# An antibody Fv against a bacterial methylated-DNA–protein-cysteine methyltransferase

The surface covered by this antibody Fv lay on a bacterial methylated-DNA--[protein]-cysteine S-methyltransferase, a DNA repair protein. It comprised a helix that displayed aliphatic side chains beside glutamate and serine, the end of a second helix, and neighbouring loops that offered charged groups and exposed backbone.

Target sequence: MSNFYKEVYKVTKKIPKGKISTYGRIAVILGKPRAARAVGYALHVSKDDTIPWQRVINSKGQISFKGDTVRYLLQKEILSSEGIEFDENNTVDLKKYGWP

Starting Fv: VH: QVQLVQSGAEVKKPGASVKVSCKASGYTFTVRIMNWVRQAPGQGLEWMGWINPNSGRTNYAQKVQGRVTMTADTSTSTAYMDLRSLRSDDTAVYYCARLNKGGNAVTIDVWGQGTTVTVSS VL: DIVMTQTPLSLSVTPGQPASISCKSSQSLLDKKGSNALYWYLQKPGQPPQLLIYKASNRFSGVPDRFSGSGSGTDFTLKISRVEAEDVGIYYCMQDPLLRVTFGQGTKVEIK

Computed backbone of the complex, before any changes:
Amino acid sequence: MSNFYKEVYKVTKKIPKGKISTYGRIAVILGKPRAARAVGYALHVSKDDTIPWQRVINSKGQISFKGDTVRYLLQKEILSSEGIEFDENNTVDLKKYGWP
Amino acid sequence: QVQLVQSGAEVKKPGASVKVSCKASGYTFTVRIMNWVRQAPGQGLEWMGWINPNSGRTNYAQKVQGRVTMTADTSTSTAYMDLRSLRSDDTAVYYCARLNKGGNAVTIDVWGQGTTVTVSS
Amino acid sequence: DIVMTQTPLSLSVTPGQPASISCKSSQSLLDKKGSNALYWYLQKPGQPPQLLIYKASNRFSGVPDRFSGSGSGTDFTLKISRVEAEDVGIYYCMQDPLLRVTFGQGTKVEIK
């Protein structure tokens, strides 16, 4: 496992329940502001149950839909159960829920 | 090692209730949806519903809606399925089954050993 | 809910011969990205089900390459190129694209 993946997981684990971050924001935290897609991939391939992958969404405040309806619905269900509210356009208020 | 260990066999009369337990170990119980699936003798698999252990939110199959209650105790990492107003056609093996977050697919990946419930006069 | 229909319901196969199982869904399982939310499980005698194929055609980890899945939309097929004794059991197709699961009736595979 690359050091980049380990750093992504370390930062992601710090996101509290009821809060969210974005792929780009994590990339900036890691000093690699153009690595948002690599952050997404690292979270996608993670097998560690302790990493709260669901708490990372895109910069539009939306769950990144990549044609995988089941994964989209699962992430939405988990975030909703953690207290995250989605508006009628399936968008989360990044000012209210954003971390850090 | 991920395990789902279920409670023992039950024999019930029509009109009674049964509560099957499913103790999870080897993973973080609250971050995975738990499904319940049953199998009548000589029949196929029938999905009953799921519970999100973190919130207690549930989604039930239409056939059992109104008769089933699924709960979760996060302090013991145990899911429960309570089926009321039992009929003879509720005779089945009842499985708990974990939803995989999975890198490649979200689907059921780990099953409990099953709990035989027999409903007879 | 989506209805899943398997054929045949029972199959008796000489060891080393191929087997083929059909699964039809009442609605398309194809998503916008061209992926099918269709899964194949094997329930060996006395065991709970285990995953064989995910997203119609992908073998799950540890599944032998004699198992293959194909199809799209509403029509899907599981093939076993050379049936072995350990392959006996009941095969199920399953769908879950809206987190509401339904199974086919099952196909019992036996050795002659």
């Amino acid at each position: 496992m690359s050091n980049f993946y380990k750093e992504v997981y370390k930062v992601t684990k710090k996101i509290p329940k009821g809060k969210i971050s974005t792929y780009g924001r994590i990339a900036v935290i890691l000093g690699k502001p153009r690595a948002a897609r690599a952050v997404g991939y690292a979270l996608h391939v993670s097998k560690d149950d302790t990493i709260p992958w669901q708490r990372v969404i895109n910069s539009k405040g939306q769950i990144s839909f990549k044609g995988d309806t089941v994964r989209y619905l699962l992430q939405k269900e988990i975030l909703s159960s953690e207290g995250i509210e989605f508006d009628e356009n399936n968008t989360v208020d990044l000012k209210k829920y954003g971390w850090p | 090692q991920v395990q789902l260990v279920q409670s023992g066999a039950e024999v019930k009369k029509p009109g009674a209730s049964v509560k099957v337990s499913c103790k999870a170990s080897g993973y973080t119980f609250t971050v995975r949806i738990m499904n319940w699936v049953r199998q009548a003798p000589g029949q196929g698999l029938e999905w009953m519903g799921w519970i999100n252990p973190n919130s207690g939110r549930t989604n039930y199959a239409q056939k059992v809606q109104g008769r089933v209650t699924m709960t979760a105790d996060t302090s013991t990492s145990t899911a429960y399925m309570d089926l009321r107003s039992l009929r003879s056609d509720d005779t089945a093996v009842y499985y708990c089954a974990r939803l995989n977050k999975g890198g490649n697919a979200v689907t059921i990946d780990v099953w409990g050993q099953g709990t035989t419930v027999t409903v007879s006069s | 809910d989506i209805v899943m229909t398997q054929t045949p319901l029972s199959l008796s196969v000489t060891p080393g011969q191929p087997a083929s199982i059909s699964c039809k869904s009442s609605q398309s399982l194809l998503d916008k990205k061209g992926s099918n939310a269709l899964y194949w499980y094997l329930q060996k005698p006395g065991q709970p089900p285990q995953l064989l194929i995910y997203k119609a055609s992908n073998r799950f980890s540890g599944v032998p390459d004699r198992f293959s899945g194909s199809g799209s939309g509403t029509d899907f097929t599981l093939k076993i190129s050379r049936v072995e004794a350990e392959d006996v059991g009941i095969y199920y197709c399953m769908q879950d694209p809206l987190l509401r699961v339904t199974f086919g009736q099952g196909t019992k595979v036996e050795i002659k």

All structures and outcomes here were computed, with each verdict resting on a model's assessment of a predicted interface and none on an experiment. Each candidate was made from the incumbent, the best design up to that point, and compared with it. The prefixes H: and L: mark the binder's heavy and light chains, and target residues have no prefix. Numbering is sequential along each chain and follows no antibody scheme.

## L:Aspartate 31 to glutamine

The replacement of L:aspartate 31 with glutamine, in CDR-L1, came out behind in the prediction. The aspartate had rested against Gly67, whereas the longer, neutral glutamine lay against Asp68, and H:Ile33 lost its contact with Leu74. That distant loss suggested an unfavourable shift in how the Fv sat. The starting design remained the incumbent.

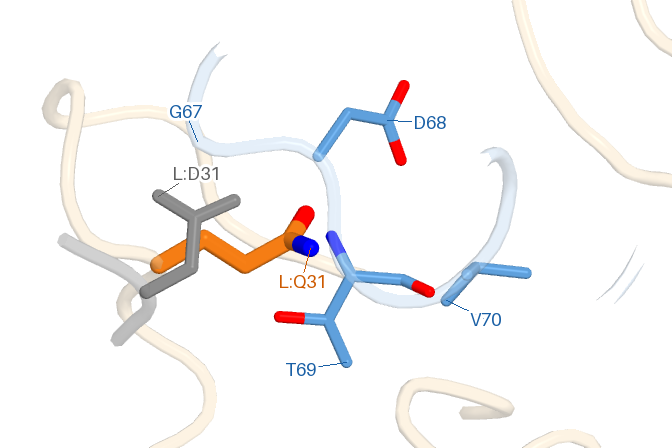
L:Aspartate 31 to glutamine beside Gly67 and Asp68, with the old side chain in gray, the new one in orange and target residues in blue. Only one of the repeated predictions is pictured each time, with dashes for its possible hydrogen bonds; the description keeps to bonds found in a majority of the models.

## H:Lysine 101 to tyrosine

Changing H:lysine 101 to tyrosine, in CDR-H3, left the prediction about level. The lysine had hydrogen-bonded to the Ser46 backbone and leaned on Trp53; the tyrosine gave up the bond but met Leu74 and Ile78 as well as Trp53. H:Gly103 took up a backbone bond with Ser46 and CDR-L3 gained nonpolar contacts, while H:Ile33 left Leu74 and L:Asp31 left Gly67. Gains and losses apparently cancelled, and the lysine stayed.

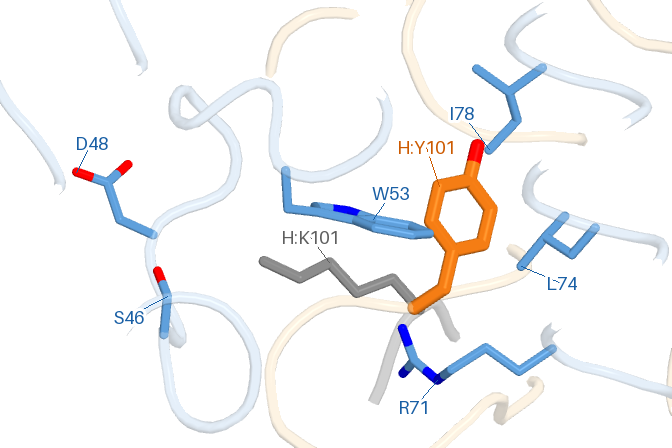
H:Lysine 101 to tyrosine, with Ser46, Trp53, Leu74 and Ile78.

## H:Valine 31 to phenylalanine and H:glycine 103 to glutamate

A candidate combining H:valine 31 to phenylalanine with H:glycine 103 to glutamate came out ahead in the prediction. In CDR-H1, the valine had only grazed Asp49 and Ile78, but the phenylalanine spread across Thr50, Ile51, Pro52 and Arg55. In CDR-H3, position 103 traded a backbone hydrogen bond to Arg71 for one to His44 and came against Val45. The light chain added contacts with Phe65 and Val70, while H:Lys101 lost its bond to Ser46.

A broad ring plausibly buried loop surface that valine could not reach, although neither replacement was tested alone. Both passed into the new incumbent.

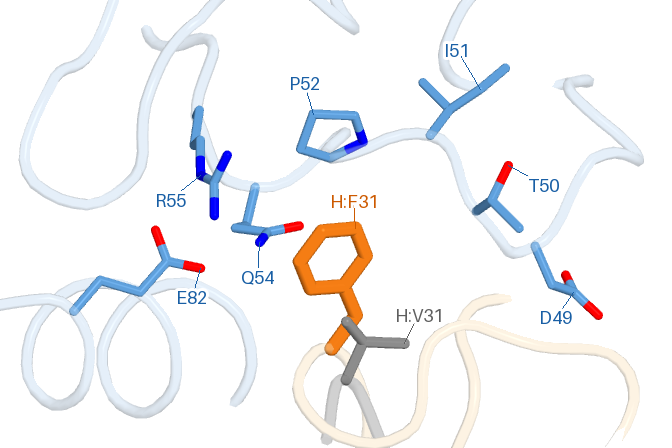
H:Valine 31 to phenylalanine, with Thr50, Ile51, Pro52 and Arg55.

## L:Lysine 55 to arginine

The prediction hardly moved when L:lysine 55, in CDR-L2, became arginine. The lysine's salt bridge to Asp68 gave way to a glancing contact, even though the positive charge was preserved. This ion pair probably contributed little, and the replacement was not kept.

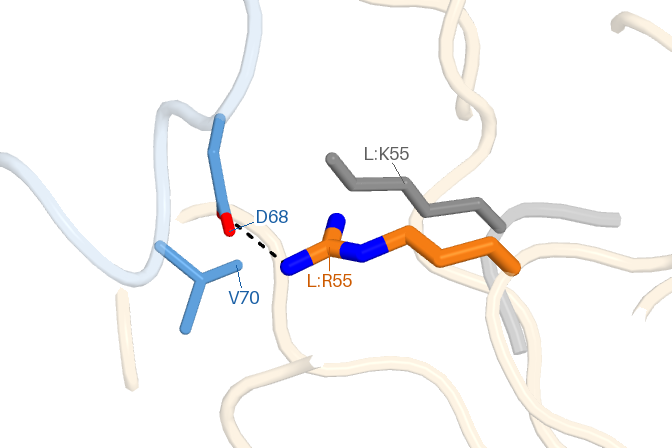
L:Lysine 55 to arginine, near Asp68 and Val70.

## H:Arginine 32 to serine

With H:arginine 32 changed to serine, in CDR-H1, the candidate came out far ahead in the prediction. The arginine had formed a salt bridge with Asp49, whereas the serine merely brushed Ile78. The gains appeared in CDR-H3: H:Asn100 hydrogen-bonded to Asp49, and H:Lys101 settled against His44 and recovered its bond to the Ser46 backbone.

Despite its complementary charge, the bulky arginine may have kept CDR-H3 from seating well. The serine was carried forward.

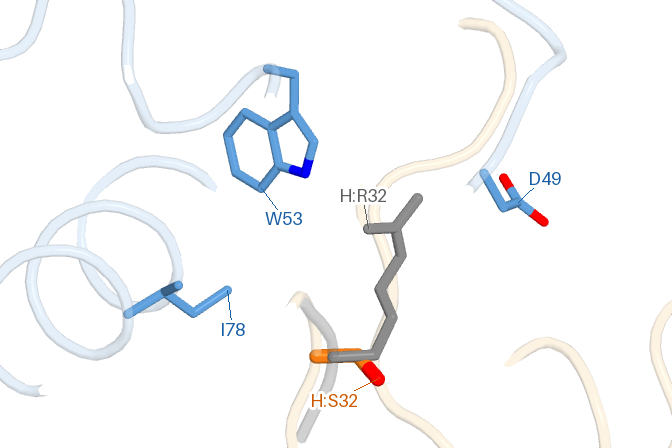
H:Arginine 32 to serine, with Asp49, Trp53 and Ile78.

## H:Isoleucine 33 to leucine

Replacing H:isoleucine 33 with leucine, also in CDR-H1, put the candidate ahead in the prediction. Leucine kept the contact with Leu74 and also reached Glu77, although H:Lys101 again lost its Ser46 bond. Since the two side chains are isomers, the advantage probably came from shape, with a branch farther from the backbone fitting the helix face more closely. This candidate became the incumbent.

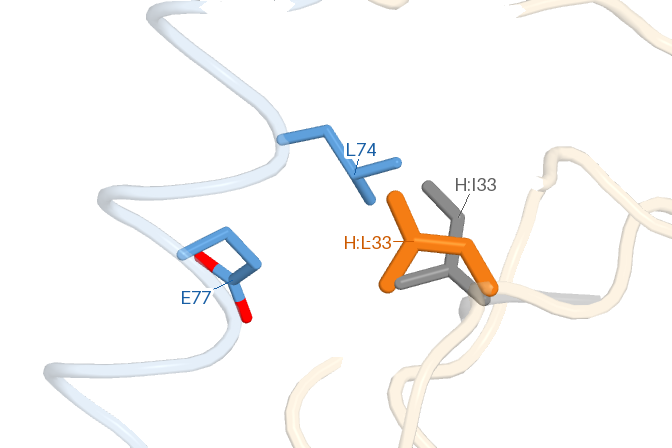
H:Isoleucine 33 to leucine, beside Leu74 and Glu77.

## L:Serine 35 to asparagine

L:Serine 35 to asparagine, in CDR-L1, finished roughly even with the incumbent in the prediction. Both small polar residues hydrogen-bonded to the Gly67 backbone, though only serine also nestled against that residue. The bond from H:Lys101 to Ser46 returned without evident benefit, and serine was retained.

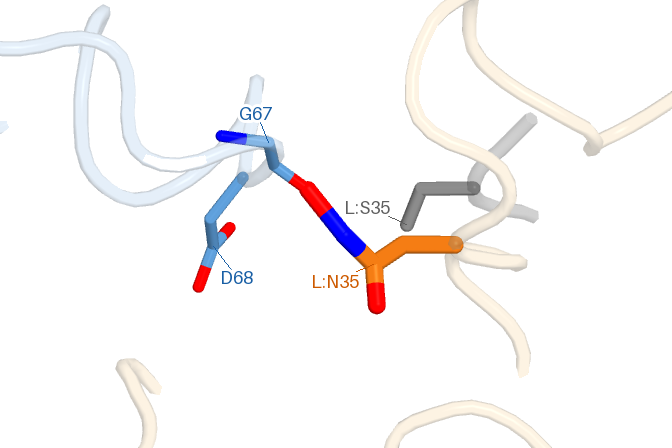
L:Serine 35 to asparagine, with Gly67 and Asp68.

## H:Leucine 33 to phenylalanine and L:serine 35 to threonine

Together, H:leucine 33 to phenylalanine and L:serine 35 to threonine came out far behind in the prediction. The phenylalanine still touched Leu74 and Glu77, but H:Trp50 lost its packing against Glu77 and H:Asn52 its bond to that residue's backbone. The threonine made no lasting contact where serine had held Gly67, and L:Asp96 parted from Val70.

The ring may have wedged CDR-H2 away from the helix, and threonine's extra methyl group may have hindered the approach to Gly67. The two effects could not be separated, and neither replacement was kept.

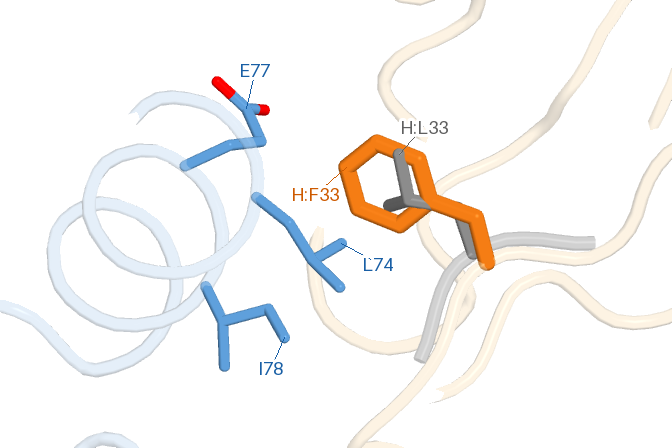
H:Leucine 33 to phenylalanine, with Leu74, Glu77 and Ile78.

## H:Phenylalanine 31 to lysine and H:lysine 101 to tyrosine

The prediction placed the pairing of H:phenylalanine 31 to lysine and H:lysine 101 to tyrosine far behind the incumbent. The new lysine bonded to the backbones of Asp49 and Ile51, but of the ring's broad packing it preserved only the contact with Gln54. At position 101, backbone bonds to Leu43 and His44 gave way to a tyrosine that bonded to His44 and lay against His44, Trp53 and Arg71. H:Leu99 gained Leu74, while contacts with Glu77, Val45 and Val70 were lost elsewhere.

Tyrosine alone had been neutral in the starting design, which cast suspicion on the loss of phenylalanine, but the changed background left this uncertain. The incumbent stood.

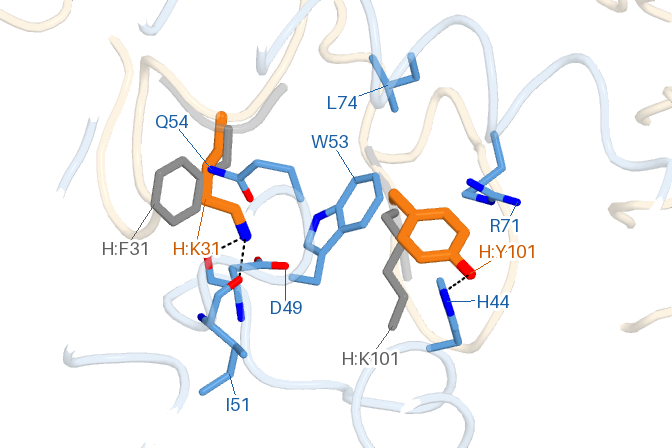
H:Phenylalanine 31 to lysine and H:lysine 101 to tyrosine, with His44, Asp49, Ile51, Trp53, Gln54 and Arg71.

## H:Asparagine 54 to glutamine and H:glycine 102 to glutamate

A candidate carrying H:asparagine 54 to glutamine and H:glycine 102 to glutamate fell behind in the prediction. In CDR-H2, the asparagine had hydrogen-bonded to Lys17 and to both the side chain and backbone of Ser81. Glutamine, one methylene longer, only rested on Ser81. In CDR-H3, a glycine that had skimmed His44 and Ser46 became a carboxylate close to Asp49, and H:Asn104 lost its backbone bond with His44. A misplaced amide, charge repulsion or both could have been responsible, and the pair was dropped.

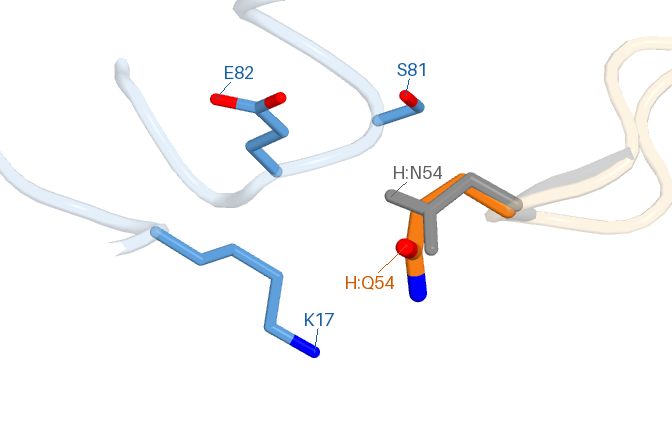
H:Asparagine 54 to glutamine, with Lys17, Ser81 and Glu82.

## L:Leucine 98 to isoleucine

Exchanging L:leucine 98 for isoleucine, in CDR-L3, made no appreciable difference to the prediction. Either residue made only marginal contact with Leu73, so branching presumably mattered little here. The H:Lys101 bond to Ser46 reappeared, but the incumbent was unchanged.

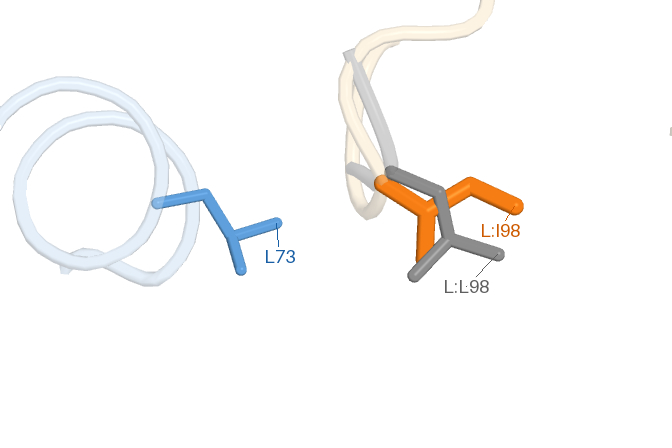
L:Leucine 98 to isoleucine, near Leu73.

## H:Arginine 57 to lysine and L:lysine 55 to tyrosine

H:Arginine 57 to lysine, made together with L:lysine 55 to tyrosine, came out about level in the prediction. In CDR-H2, lysine reproduced the arginine's packing and salt bridge with Glu77. The light-chain tyrosine stayed against Asp68 and substituted a hydrogen bond for the salt bridge. Each carboxylate thus kept a partner, which may explain the tolerance. Neither replacement was adopted.

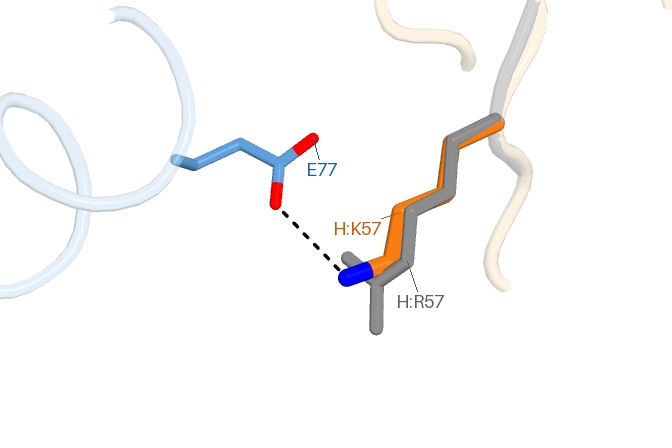
H:Arginine 57 to lysine, beside Glu77.

## H:Glutamate 103 to valine

When H:glutamate 103 became valine, the candidate was neither clearly ahead nor behind in the prediction. The glutamate by now touched Val45 and Lys47 and formed a salt bridge with the latter; valine kept both contacts without the charge. H:Asn52 lost its packing on Glu77 and H:Asn104 its backbone bond with His44, at no evident net cost. The charge therefore seemed dispensable, though the incumbent kept its glutamate.

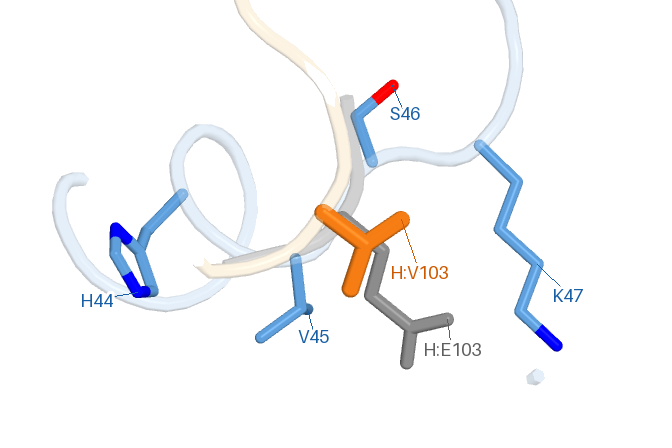
H:Glutamate 103 to valine, with His44, Val45 and Lys47.

## H:Glycine 102 to leucine

Changing H:glycine 102 to leucine left the candidate behind in the prediction. The glycine had lain just within reach of His44 and Ser46, while the leucine found no stable partner. Its CDR-H3 neighbours also let go: H:Asn100 lost its bond to Asp49, H:Lys101 its packing on His44 and H:Glu103 its packing on Lys47. A new contact between L:Leu99 and Leu74 did not compensate.

The loop probably depended on glycine's small size or backbone freedom, a reading that also fitted the earlier candidate with glutamate here. Glycine stayed.

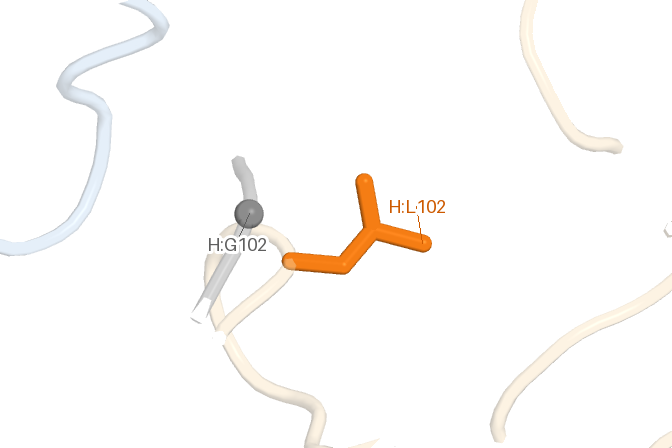
H:Glycine 102 to leucine, with no target residue near enough to be drawn.

## H:Serine 55 to asparagine

The candidate with H:serine 55 changed to asparagine, in CDR-H2, roughly tied with the incumbent in the prediction. Both residues sat against Ser81 and no other contact changed, so the site appeared to accept either small polar side chain. The replacement was not carried forward.

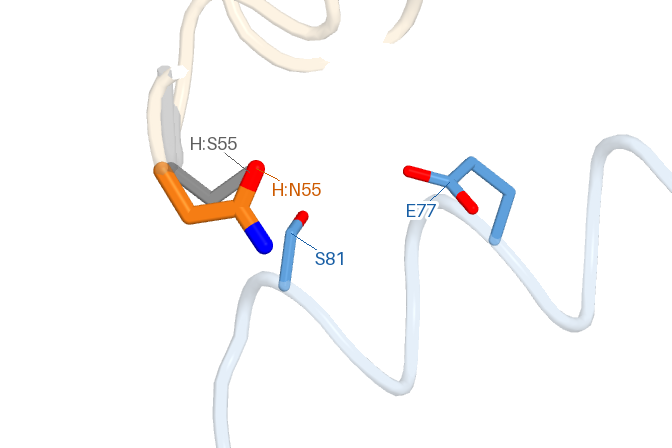
H:Serine 55 to asparagine, with Glu77 and Ser81.

## H:Asparagine 100 to glycine

Trimming H:asparagine 100 to glycine, in CDR-H3, left the prediction essentially unchanged. The hydrogen bond to Asp49 disappeared, and the glycine only grazed Leu74. H:Val2 came against Asp49, while H:Glu103 lost Val45 and H:Asn104 lost a hydrogen bond to His44. The contacts did not explain why these losses cost so little. Asparagine remained.

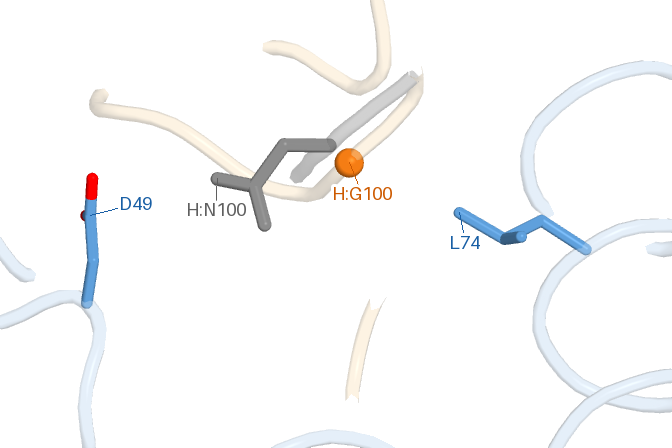
H:Asparagine 100 to glycine, with Asp49 and Leu74.

## The resulting design

The best design of the series carried H:valine 31 to phenylalanine, H:arginine 32 to serine, H:isoleucine 33 to leucine and H:glycine 103 to glutamate. It came out far ahead of the starting Fv in the prediction, and its interface was modelled with confidence.

Final Fv: VH: QVQLVQSGAEVKKPGASVKVSCKASGYTFTFSLMNWVRQAPGQGLEWMGWINPNSGRTNYAQKVQGRVTMTADTSTSTAYMDLRSLRSDDTAVYYCARLNKGENAVTIDVWGQGTTVTVSS VL: DIVMTQTPLSLSVTPGQPASISCKSSQSLLDKKGSNALYWYLQKPGQPPQLLIYKASNRFSGVPDRFSGSGSGTDFTLKISRVEAEDVGIYYCMQDPLLRVTFGQGTKVEIK

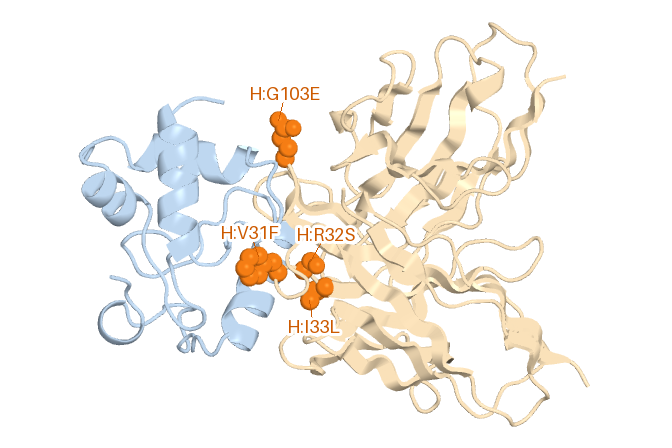
The whole final complex, with the target in pale blue, the binder in pale orange and the side chains that differ from the start as orange spheres.

## What the target asked of a binder

The predictions favoured a CDR-H1 with an aromatic ring at H:31 over the loop from Thr50 to Arg55, a small residue at H:32, and leucine at H:33 against Leu74 and Glu77. Single replacements supported the last two preferences, whereas the first rested on paired ones.

The favoured CDR-H2 presented short amides at H:52 and H:54 to Glu77, Ser81 and Lys17, with H:Trp50 and a positive residue at H:57 beside Glu77. CDR-H3 kept glycine at H:102, engaged His44 through H:Lys101 and H:Asn104, paired H:Arg98 with Asp49, and laid H:Val106 on Val70, Arg71 and Leu74. In the light chain, aspartate was preferred to glutamine at L:31, and either serine or asparagine at L:35 could bond to the Gly67 backbone.

The predictions disfavoured arginine at H:32 and bulk at H:102. Lysine at H:31, phenylalanine at H:33, glutamine at H:54 and threonine at L:35 were suspect, each having appeared only in a pair that fell behind. Salt bridges were a poor guide, since those from L:55 and H:103 were dispensable and the one from H:32 was given up with a large gain. Predicted binding seemed to depend more on side chains whose size and shape let the neighbouring loops lie close to the target.